The target is a luciferase domain-containing protein from Chloroflexota.

Target sequence: MIREIVQRIVNTISAWEGITANPHRFGGVEFKLGSIEIGHIHSNGMVDIPFTRKLRETLVANGDAQPHHLLHDSGWITVFARTDAEADHALRLYRLSYLHKKYRKSADRDETFALETQALGFKGIQLYE

Starting minibinder sequence: DELERELIALYRQFRRFVAQGKTAEARETYEKFKAKLLEIERQLELSTSEEDEKRLSEAFYMAYDMIIMMLALLAAQ

Structure prediction before any mutation:
């Protein structure tokens, strides 16, 4: 059931270090690292995640995501999490967003972020650019 | 704060054009509004301070909600 899939995503992301989960406008849930959002999910399983435009272009070109459902020109992407397999894919995208934002805030390069990013299995993603 | 005022002014201008039945002018104002939202997004990508991130994020989400309303009003034209 989509409700259970959405709850699994919320429970998983809420456990990540530094993440707060808050009500999102129109009945969804948004996830923040400090004051910056790593993504949000709607009650119908629609997942919206912000990336840089460069990362978004790579993800879309590889078939890993679609442009945001309304802001097609932005760095935001949209996927749907209506099955367990779709939820697992969405969680990898959320993790990429989370790691990218943690990396941006680090003054020093951390090989842990690179290894975690590589383990996610996305092609052509470079967080160090 | 200043970004929020600029966005609110554009939104009010859009609403005035819709009320007057000036659909082309409303669409032009929407495009200006969207361009500003996309610039806020770009500034968020470049932001290095938590204060700027908070300010830009608040402006972005306000603009996002207004975009949804503007699109609904244009579809009703």
């Amino acid at each position: 059931m989509i409700r259970e899939i959405v709850q699994r995503i919320v429970n998983t992301i809420s456990a990540w270090e530094g993440i707060t989960a808050n009500p999102h406008r129109f009945g969804g849930v948004e996830f923040k690292l400090g004051s910056i959002e790593i993504g949000h999910i709607h009650s119908n399983g629609m997942v919206d995640i912000p990336f840089t435009r460069k990362l978004r272009e790579t993800l879309v070109a590889n078939g890993d995501a679609q442009p945001h459902h309304l802001l097609h020109d932005s760095g935001w992407i949209t996927v749907f999490a209506r099955t367990d397999a779709e939820a697992d894919h969405a969680l990898r995208l959320y993790r990429l967003s989370y790691l990218h934002k943690k990396y941006r805030k680090s003054a020093d390069r951390d090989e842990t972020f690179a290894l975690e990013t590589q383990a996610l299995g996305f092609k052509g993603i470079q967080l160090y650019e | 704060d200043e970004l929020e005022r600029e966005l609110i002014a554009l939104y009010r201008q859009f609403r005035r054009f819709v009320a007057q039945g000036k659909t082309a002018e409303a669409r032009e104002t929407y495009e200006k509004f969207k361009a500003k939202l996309l610039e806020i997004e770009r500034q968020l990508e470049l932001s290095t301070s938590e204060e700027d991130e908070k300010r830009l994020s608040e402006a972005f989400y306000m603009a996002y909600d207004m975009i949804i309303m503007m699109l609904a009003l244009l579809a009703a034209q």

Every structure and every effect on binding described here is a computed prediction, not a measurement.

## Trial 1: L38I, S57A, I67V, I68E

L38I lies in the binder's helix 2, and the other changes in helix 3. The starting design cannot be placed reliably on the target, so its contacts are unknown. Would you expect these changes to destabilise the complex?

No, the complex is predicted to be stabilised, and this variant becomes the reference, the design on which further changes are made. Binder E68 hydrogen-bonds to target H24, and I38 rests against target S74. A57 only brushes target S35 and I36, as V67 does target L70 and L71. The hydrogen bond may help settle the binder, but no single change can take the credit.

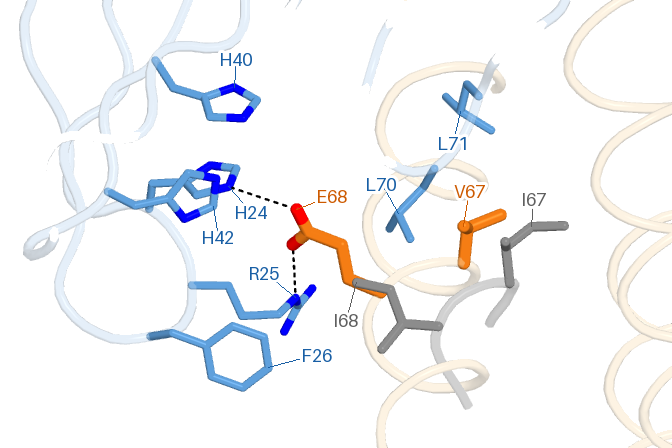
I68E and I67V near target H24, L70 and L71, with old side chains in gray, new ones in orange and target residues in blue. Each close-up shows one of several predicted models, with close polar atoms joined by dashes; some don't hold up in repeat predictions, and the text doesn't count them.

## Trial 2: A75E

Binder A75, near the end of helix 3, has no lasting contact with the target. Does A75E confer improved recognition?

Yes, predicted recognition improves, and E75 joins the reference. The glutamate makes no lasting contact either, so the contacts do not explain the gain.

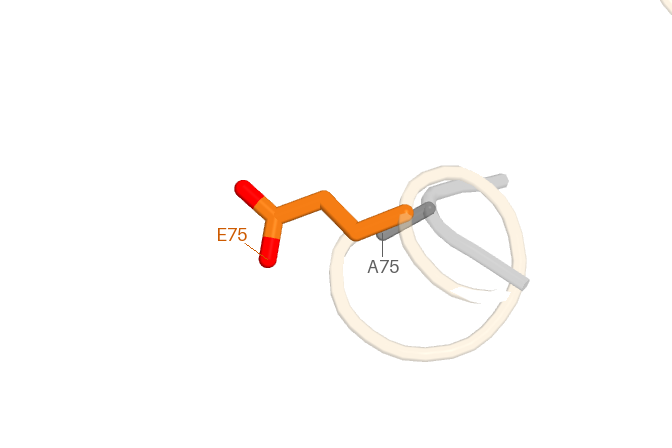
A75E, with no target residue near enough to be shown.

## Trial 3: I38Q, E53Q

Binder I38 lies against target L71 and S74. Binder E53, in helix 3, touches target I36 and forms a salt bridge with target R104. Would a variant with glutamine at both positions be preferred over the reference?

No, the reference is predicted to bind far better, and the variant has no dependable placement. Putting a polar group beside a leucine and removing a salt bridge's negative charge could each contribute.

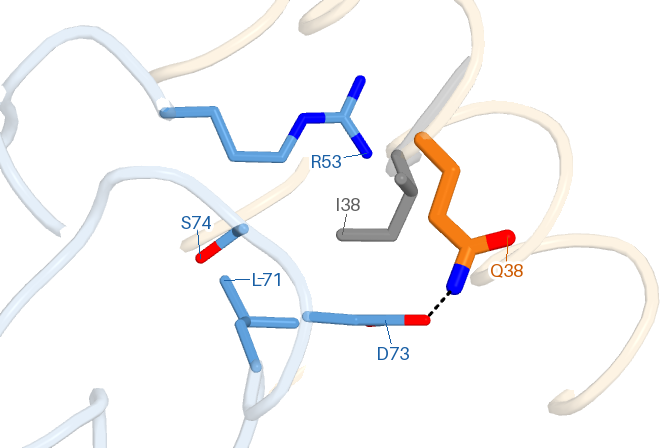
I38Q beside target R53, L71, D73 and S74.

## Trial 4: L37Q, E50D, E68L, L71V

Binder L37, in helix 2, contacts target L71. In helix 3, binder E50 pairs with target K105, E68 hydrogen-bonds to target H24, and the binder's own L71 meets target L70. Does this set improve binding, or is it a liability?

It is predicted to be a severe liability, leaving the binder's position uncertain. Leucine cannot keep the hydrogen bond to target H24, and L37Q and L71V may weaken hydrophobic packing, but their shares cannot be separated.

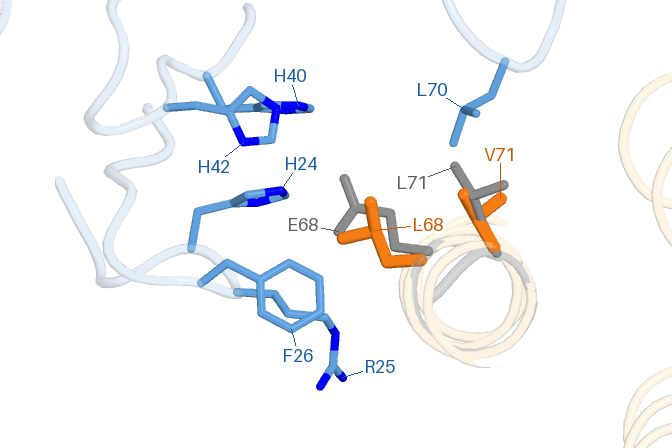
E68L and L71V near target H24 and L70, with the variant laid onto the earlier design's pose.

## Trial 5: E41N, Y64F

Binder E41, in helix 2, touches target S74 and hydrogen-bonds to the backbone of target G75. Binder Y64, in helix 3, nestles among target H40, H68, L71 and W76, hydrogen-bonding to both histidines. True or false: these changes alter binding very little.

False; predicted binding deteriorates sharply, and no trustworthy arrangement emerges. Phenylalanine keeps the ring but lacks the hydrogen-bonding hydroxyl, while asparagine is shorter than glutamate and uncharged. Either loss could be responsible.

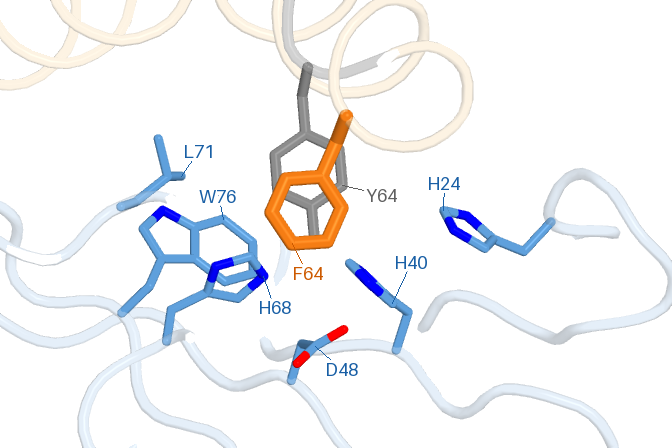
Y64F among target H40, H68, L71 and W76.

## Trial 6: V67Q

Binder V67 only grazes target L70. Is V67Q something you would regret ordering?

Probably; predicted binding gets much worse, and the binder no longer has a clear placement. So light a contact hardly explains so large a loss, though a longer, polar side chain may fit poorly beside the target's leucine-bearing loop.

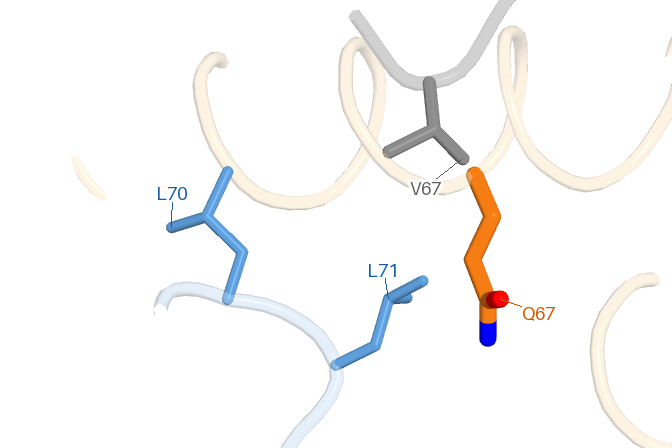
V67Q next to target L70 and L71.

## Trial 7: E41H

Binder E41 meets a target loop at S74 and the backbone of G75. Would you expect E41H to destabilise the complex?

Yes, the complex is predicted to be destabilised. H41 instead leans on target W76 and hydrogen-bonds to it, while binder I38 picks up target D73. These contacts apparently cannot replace those of glutamate, whose carboxylate is well suited to accepting a backbone hydrogen bond.

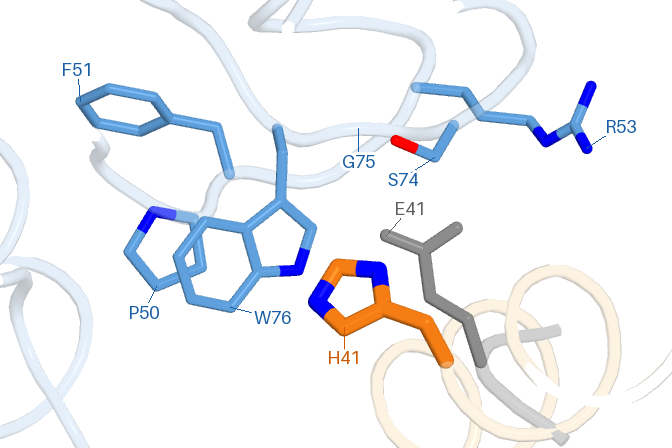
E41H near target S74, G75 and W76.

## Trial 8: I38E, R42S

Binder I38 touches target L71 and S74, and R42, a turn along helix 2, sits near the likewise positive target R53. Do these changes confer improved recognition?

No, predicted recognition worsens. S42 hydrogen-bonds to target R53, and E38 makes a backbone hydrogen bond with it. However, E38 also presses against the negative target D73, and binder E50 loses its salt bridge to target K105. The pair may simply trade one repulsion for another while giving up hydrophobic contact.

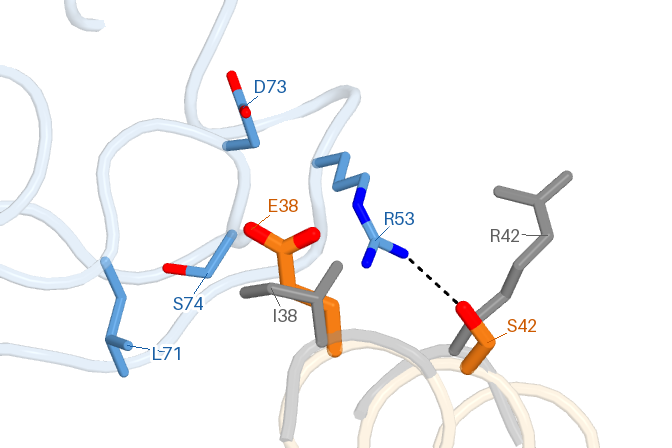
I38E and R42S near target R53, L71, D73 and S74.

## Trial 9: E45D, E53D, Y61K, E68K

Binder E45, in helix 2, touches target T52. In helix 3, E53 engages target I36 and R104, Y61 lies against target E37 and hydrogen-bonds to its backbone, and E68 bonds to target H24. Would this variant be preferred for engaging the target?

No, the reference is expected to bind far better. Both aspartates keep their predecessors' partners, D53 adds a salt bridge to target K105, and K61 forms one with target E30. Binder L44 and S47 also reach the target. Yet K68 only skims target H24 and L70, Y61's contacts vanish, and binder Y64 leaves target W76. Those losses plausibly outweigh the added salt bridges.

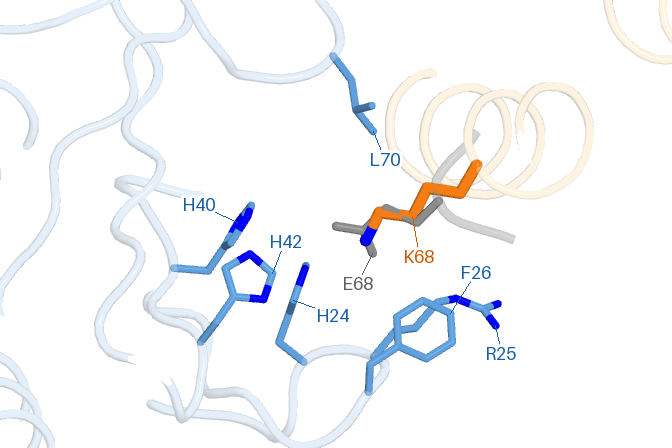
E68K near target H24, R25, F26 and L70.

## Trial 10: R42Q

Binder R42 holds its positive charge close to target R53. Does R42Q improve binding, or is it a liability?

Neither; it is predicted to be about neutral, and the reference keeps R42. Q42 settles against target R53, and binder I38 gains contact with target D73. Removing the like charge seems insufficient by itself.

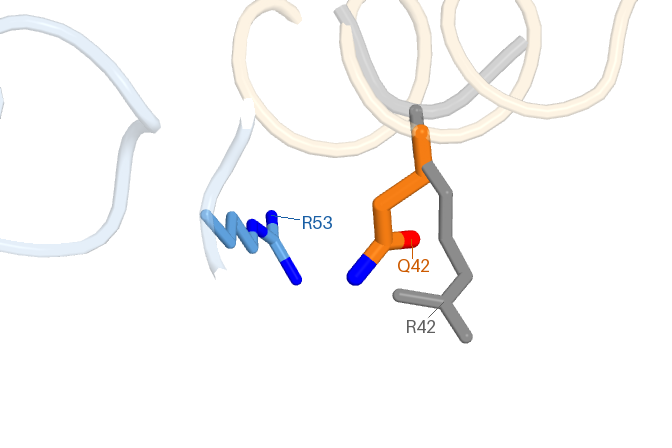
R42Q beside target R53.

## Trial 11: Y64V

Binder Y64 hydrogen-bonds to target H40 and H68 and rests against target L71 and W76. True or false: Y64V changes binding very little.

False; modelled binding deteriorates greatly. Valine still touches target L71 and W76 but loses both histidines. Binder E68 also loses its bond to target H24, and E50 its bridge to target K105, although binder E53, Y61 and V67 gain contacts. A small hydrophobic residue apparently does only part of tyrosine's job.

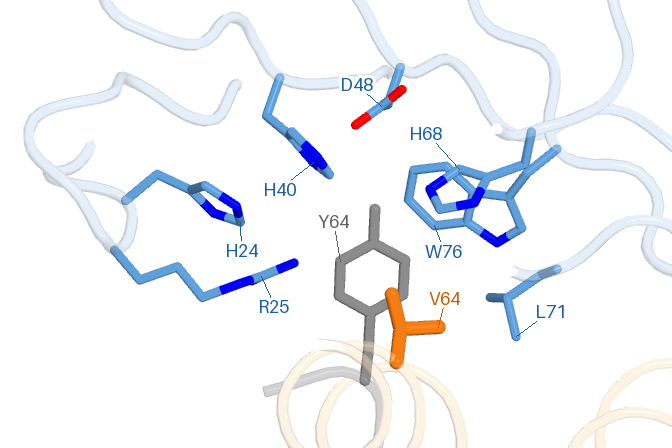
Y64V among target H40, H68, L71 and W76.

## Trial 12: Y64E

Here glutamate replaces binder Y64, which spans target H40, H68, L71 and W76. Would you regret ordering it?

Probably; binding is predicted to get much worse, with no reliable fit to the target. Glutamate can accept hydrogen bonds, but it lacks the ring and would bring negative charge near target D48, which may explain the result.

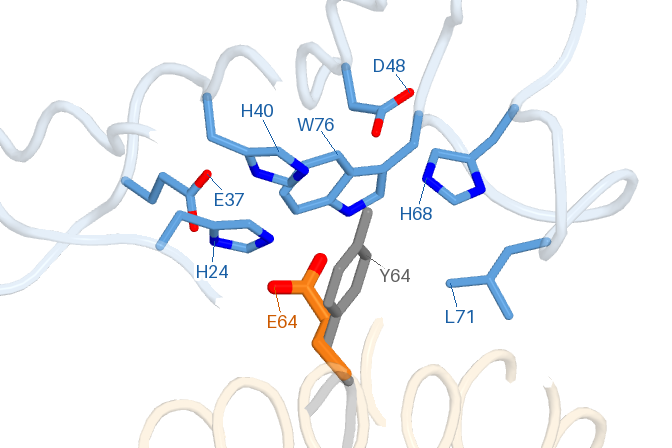
Y64E near target H40, D48, H68 and W76, with the variant laid onto the earlier design's pose.

## Trial 13: E50D, L71H

Binder E50 forms a salt bridge with target K105, and binder L71 contacts target L70. Would you expect these changes to destabilise the complex?

No, the complex is predicted to be greatly stabilised, and both changes enter the reference. D50 and H71 keep the same partners, while binder V67 now sits more snugly against target L70. A better fit along that loop may help, but such similar contacts explain little of the gain. Neither change is tested alone, and E50D also appears in the unfavourable set of trial 4.

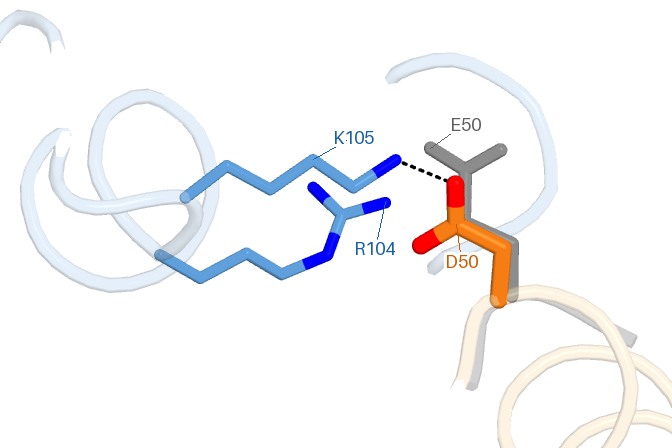
E50D beside target R104 and K105.

## Trial 14: E53K, Y64A

Binder E53 touches target I36 and pairs with target R104. Binder Y64 now contacts target H24 as well as H40, H68, L71 and W76. Do these changes confer improved recognition?

No, predicted recognition worsens greatly. K53 has no lasting contact and A64 retains only target W76, although binder D65 gains a salt bridge to target R25. Reversing the charge beside an arginine and stripping away the tyrosine ring could both be costly.

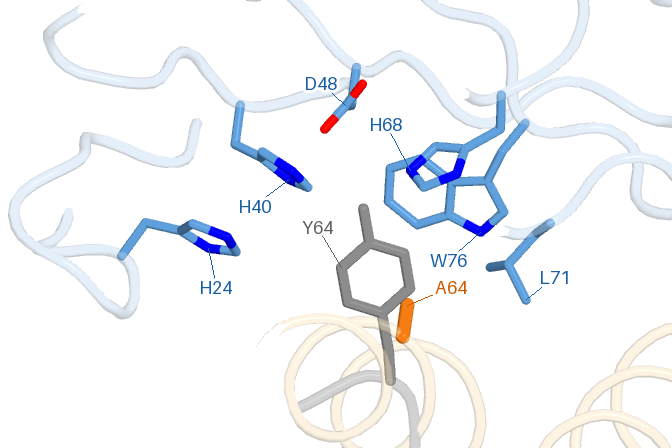
Y64A among target H24, H40, H68 and W76.

## Trial 15: R42V, E45A, D50E, Y64R

Binder R42 is near target R53, E45 touches target T52, D50 pairs with target K105, and Y64 occupies the histidine-lined site. Would this variant be preferred over the reference?

No, the reference is predicted to bind better. V42 and E50 make no persistent contact, and A45 just brushes target R104. R64 keeps target W76 and bridges to target E37 but gives up the histidines. Among other shifts, binder E68 loses its bond to target H24. Arginine's new salt bridge may partly offset these losses, though the accompanying changes obscure its role.

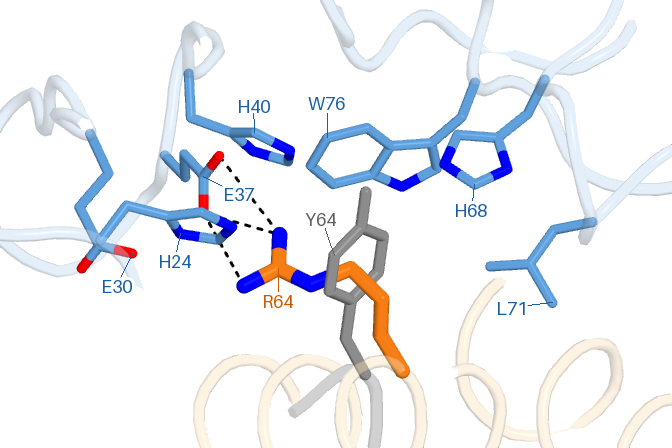
Y64R near target E37, H40, H68 and W76.

## Trial 16: I40L, R42E

Binder I40, in helix 2, has no consistent target contact, while R42 faces the positive target R53. Does this pair improve binding, or is it a liability?

It improves predicted binding, and both changes are carried forward. E42 lies against target R53 and forms a salt bridge with it, while L40 stays out of contact. Since R42Q is about neutral, gaining attraction probably matters more than removing repulsion, although I40L may contribute too.

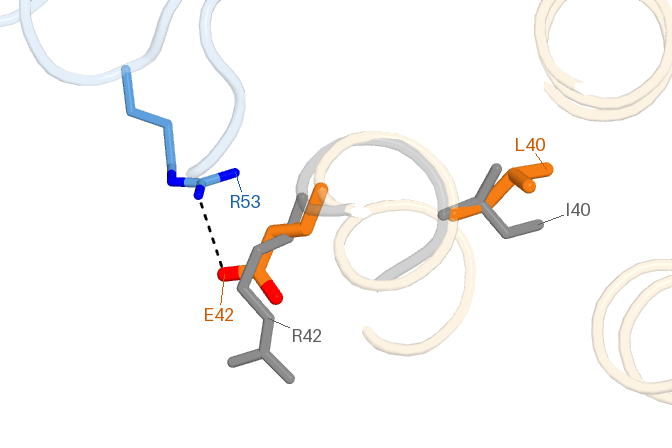
R42E and I40L, shown with target R53.

## Trial 17: E41R

Binder E41 now forms a salt bridge with target R53, besides touching target S74 and bonding to the G75 backbone. True or false: E41R changes binding very little.

False; predicted binding deteriorates. R41 makes only glancing contact with target P50, F51 and W76. Binder K34 loses its hydrogen bond to the backbone of target L70, and binder I38 and E42 lose some packing. As with histidine, the likely cost is losing a carboxylate that suits this loop.

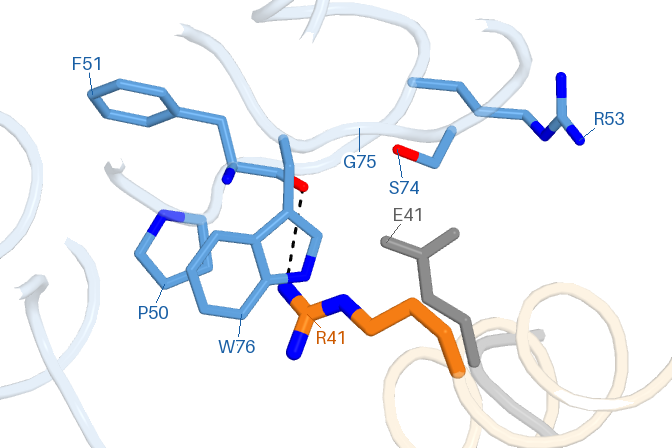
E41R near target P50, F51, R53, G75 and W76.

## Trial 18: I38S, A57N, Y64M, A72Y

Binder I38 touches target D73 and S74. In helix 3, A57 grazes target S35 and I36, Y64 bonds to target H40 and H68, and A72 meets target F26. Would you regret ordering this variant?

Probably; computed binding gets much worse. M64 touches target H68, L71 and W76 without hydrogen bonds, Y72 loses target F26, and N57 remains peripheral. Binder S38 and E45 gain hydrogen bonds to target R53, and E41 to target S74, but K34 loses its bond to target L70. Removing Y64 is a likely contributor, given trials 11 and 12.

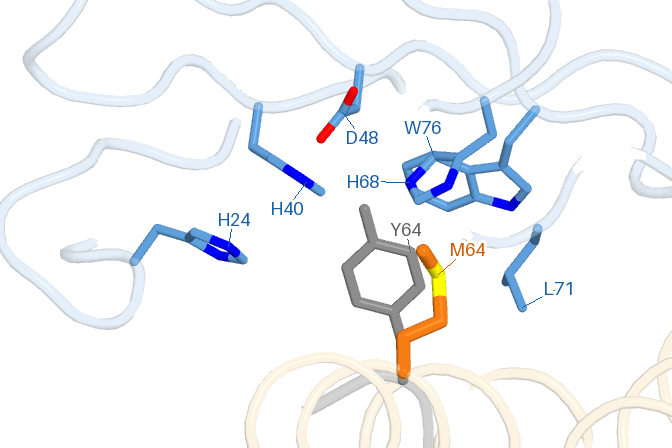
Y64M among target H40, H68, L71 and W76.

## What the predictions favour

The best design comes from trial 16 and is predicted to bind far better than the start, with a confidently modelled interface. It carries L38I, I40L, R42E, E50D, S57A, I67V, I68E, L71H and A75E.

Final sequence: DELERELIALYRQFRRFVAQGKTAEARETYEKFKAKLIELEEQLELSTSDEDEKRLAEAFYMAYDMVEMMHALLEAQ

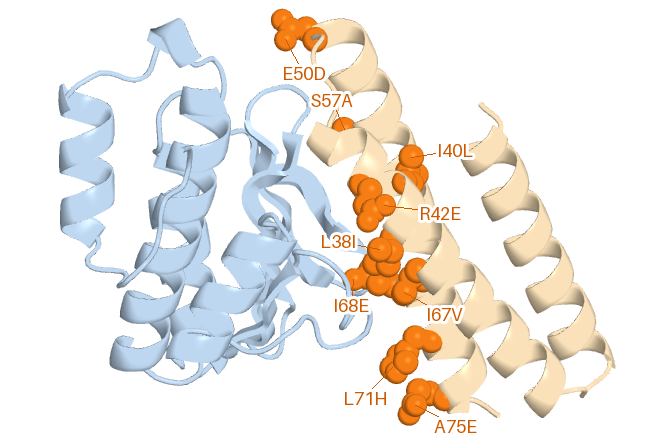
The final complex, with the target in pale blue, the binder in pale orange and side chains that differ from the start as orange spheres.

The predictions most clearly favour tyrosine at binder position 64, offering a ring to target L71 and W76 and a hydroxyl to target H40 and H68. Nearby, binder F60 meets target W76, Y61 lies along target K32, I36 and E37, and E68 hydrogen-bonds to target H24.

They also favour acidic side chains opposite the target's positive ones: binder E41, E42 and E45 around target R53, D50 at target K105, and E53 at target R104. Target L70 and L71 are covered by binder K34, L37, V67 and H71, with a compact hydrophobic residue favoured at 67.

On the evidence of single changes, avoid valine or glutamate at binder position 64, glutamine at 67, and histidine or arginine at 41. Combined changes argue more tentatively against other replacements of Y64, polar residues at 38, and removing the negative charge at 53 or 68. New salt bridges seem a poor trade when they cost the hydrogen bonds and packing around the target's histidines.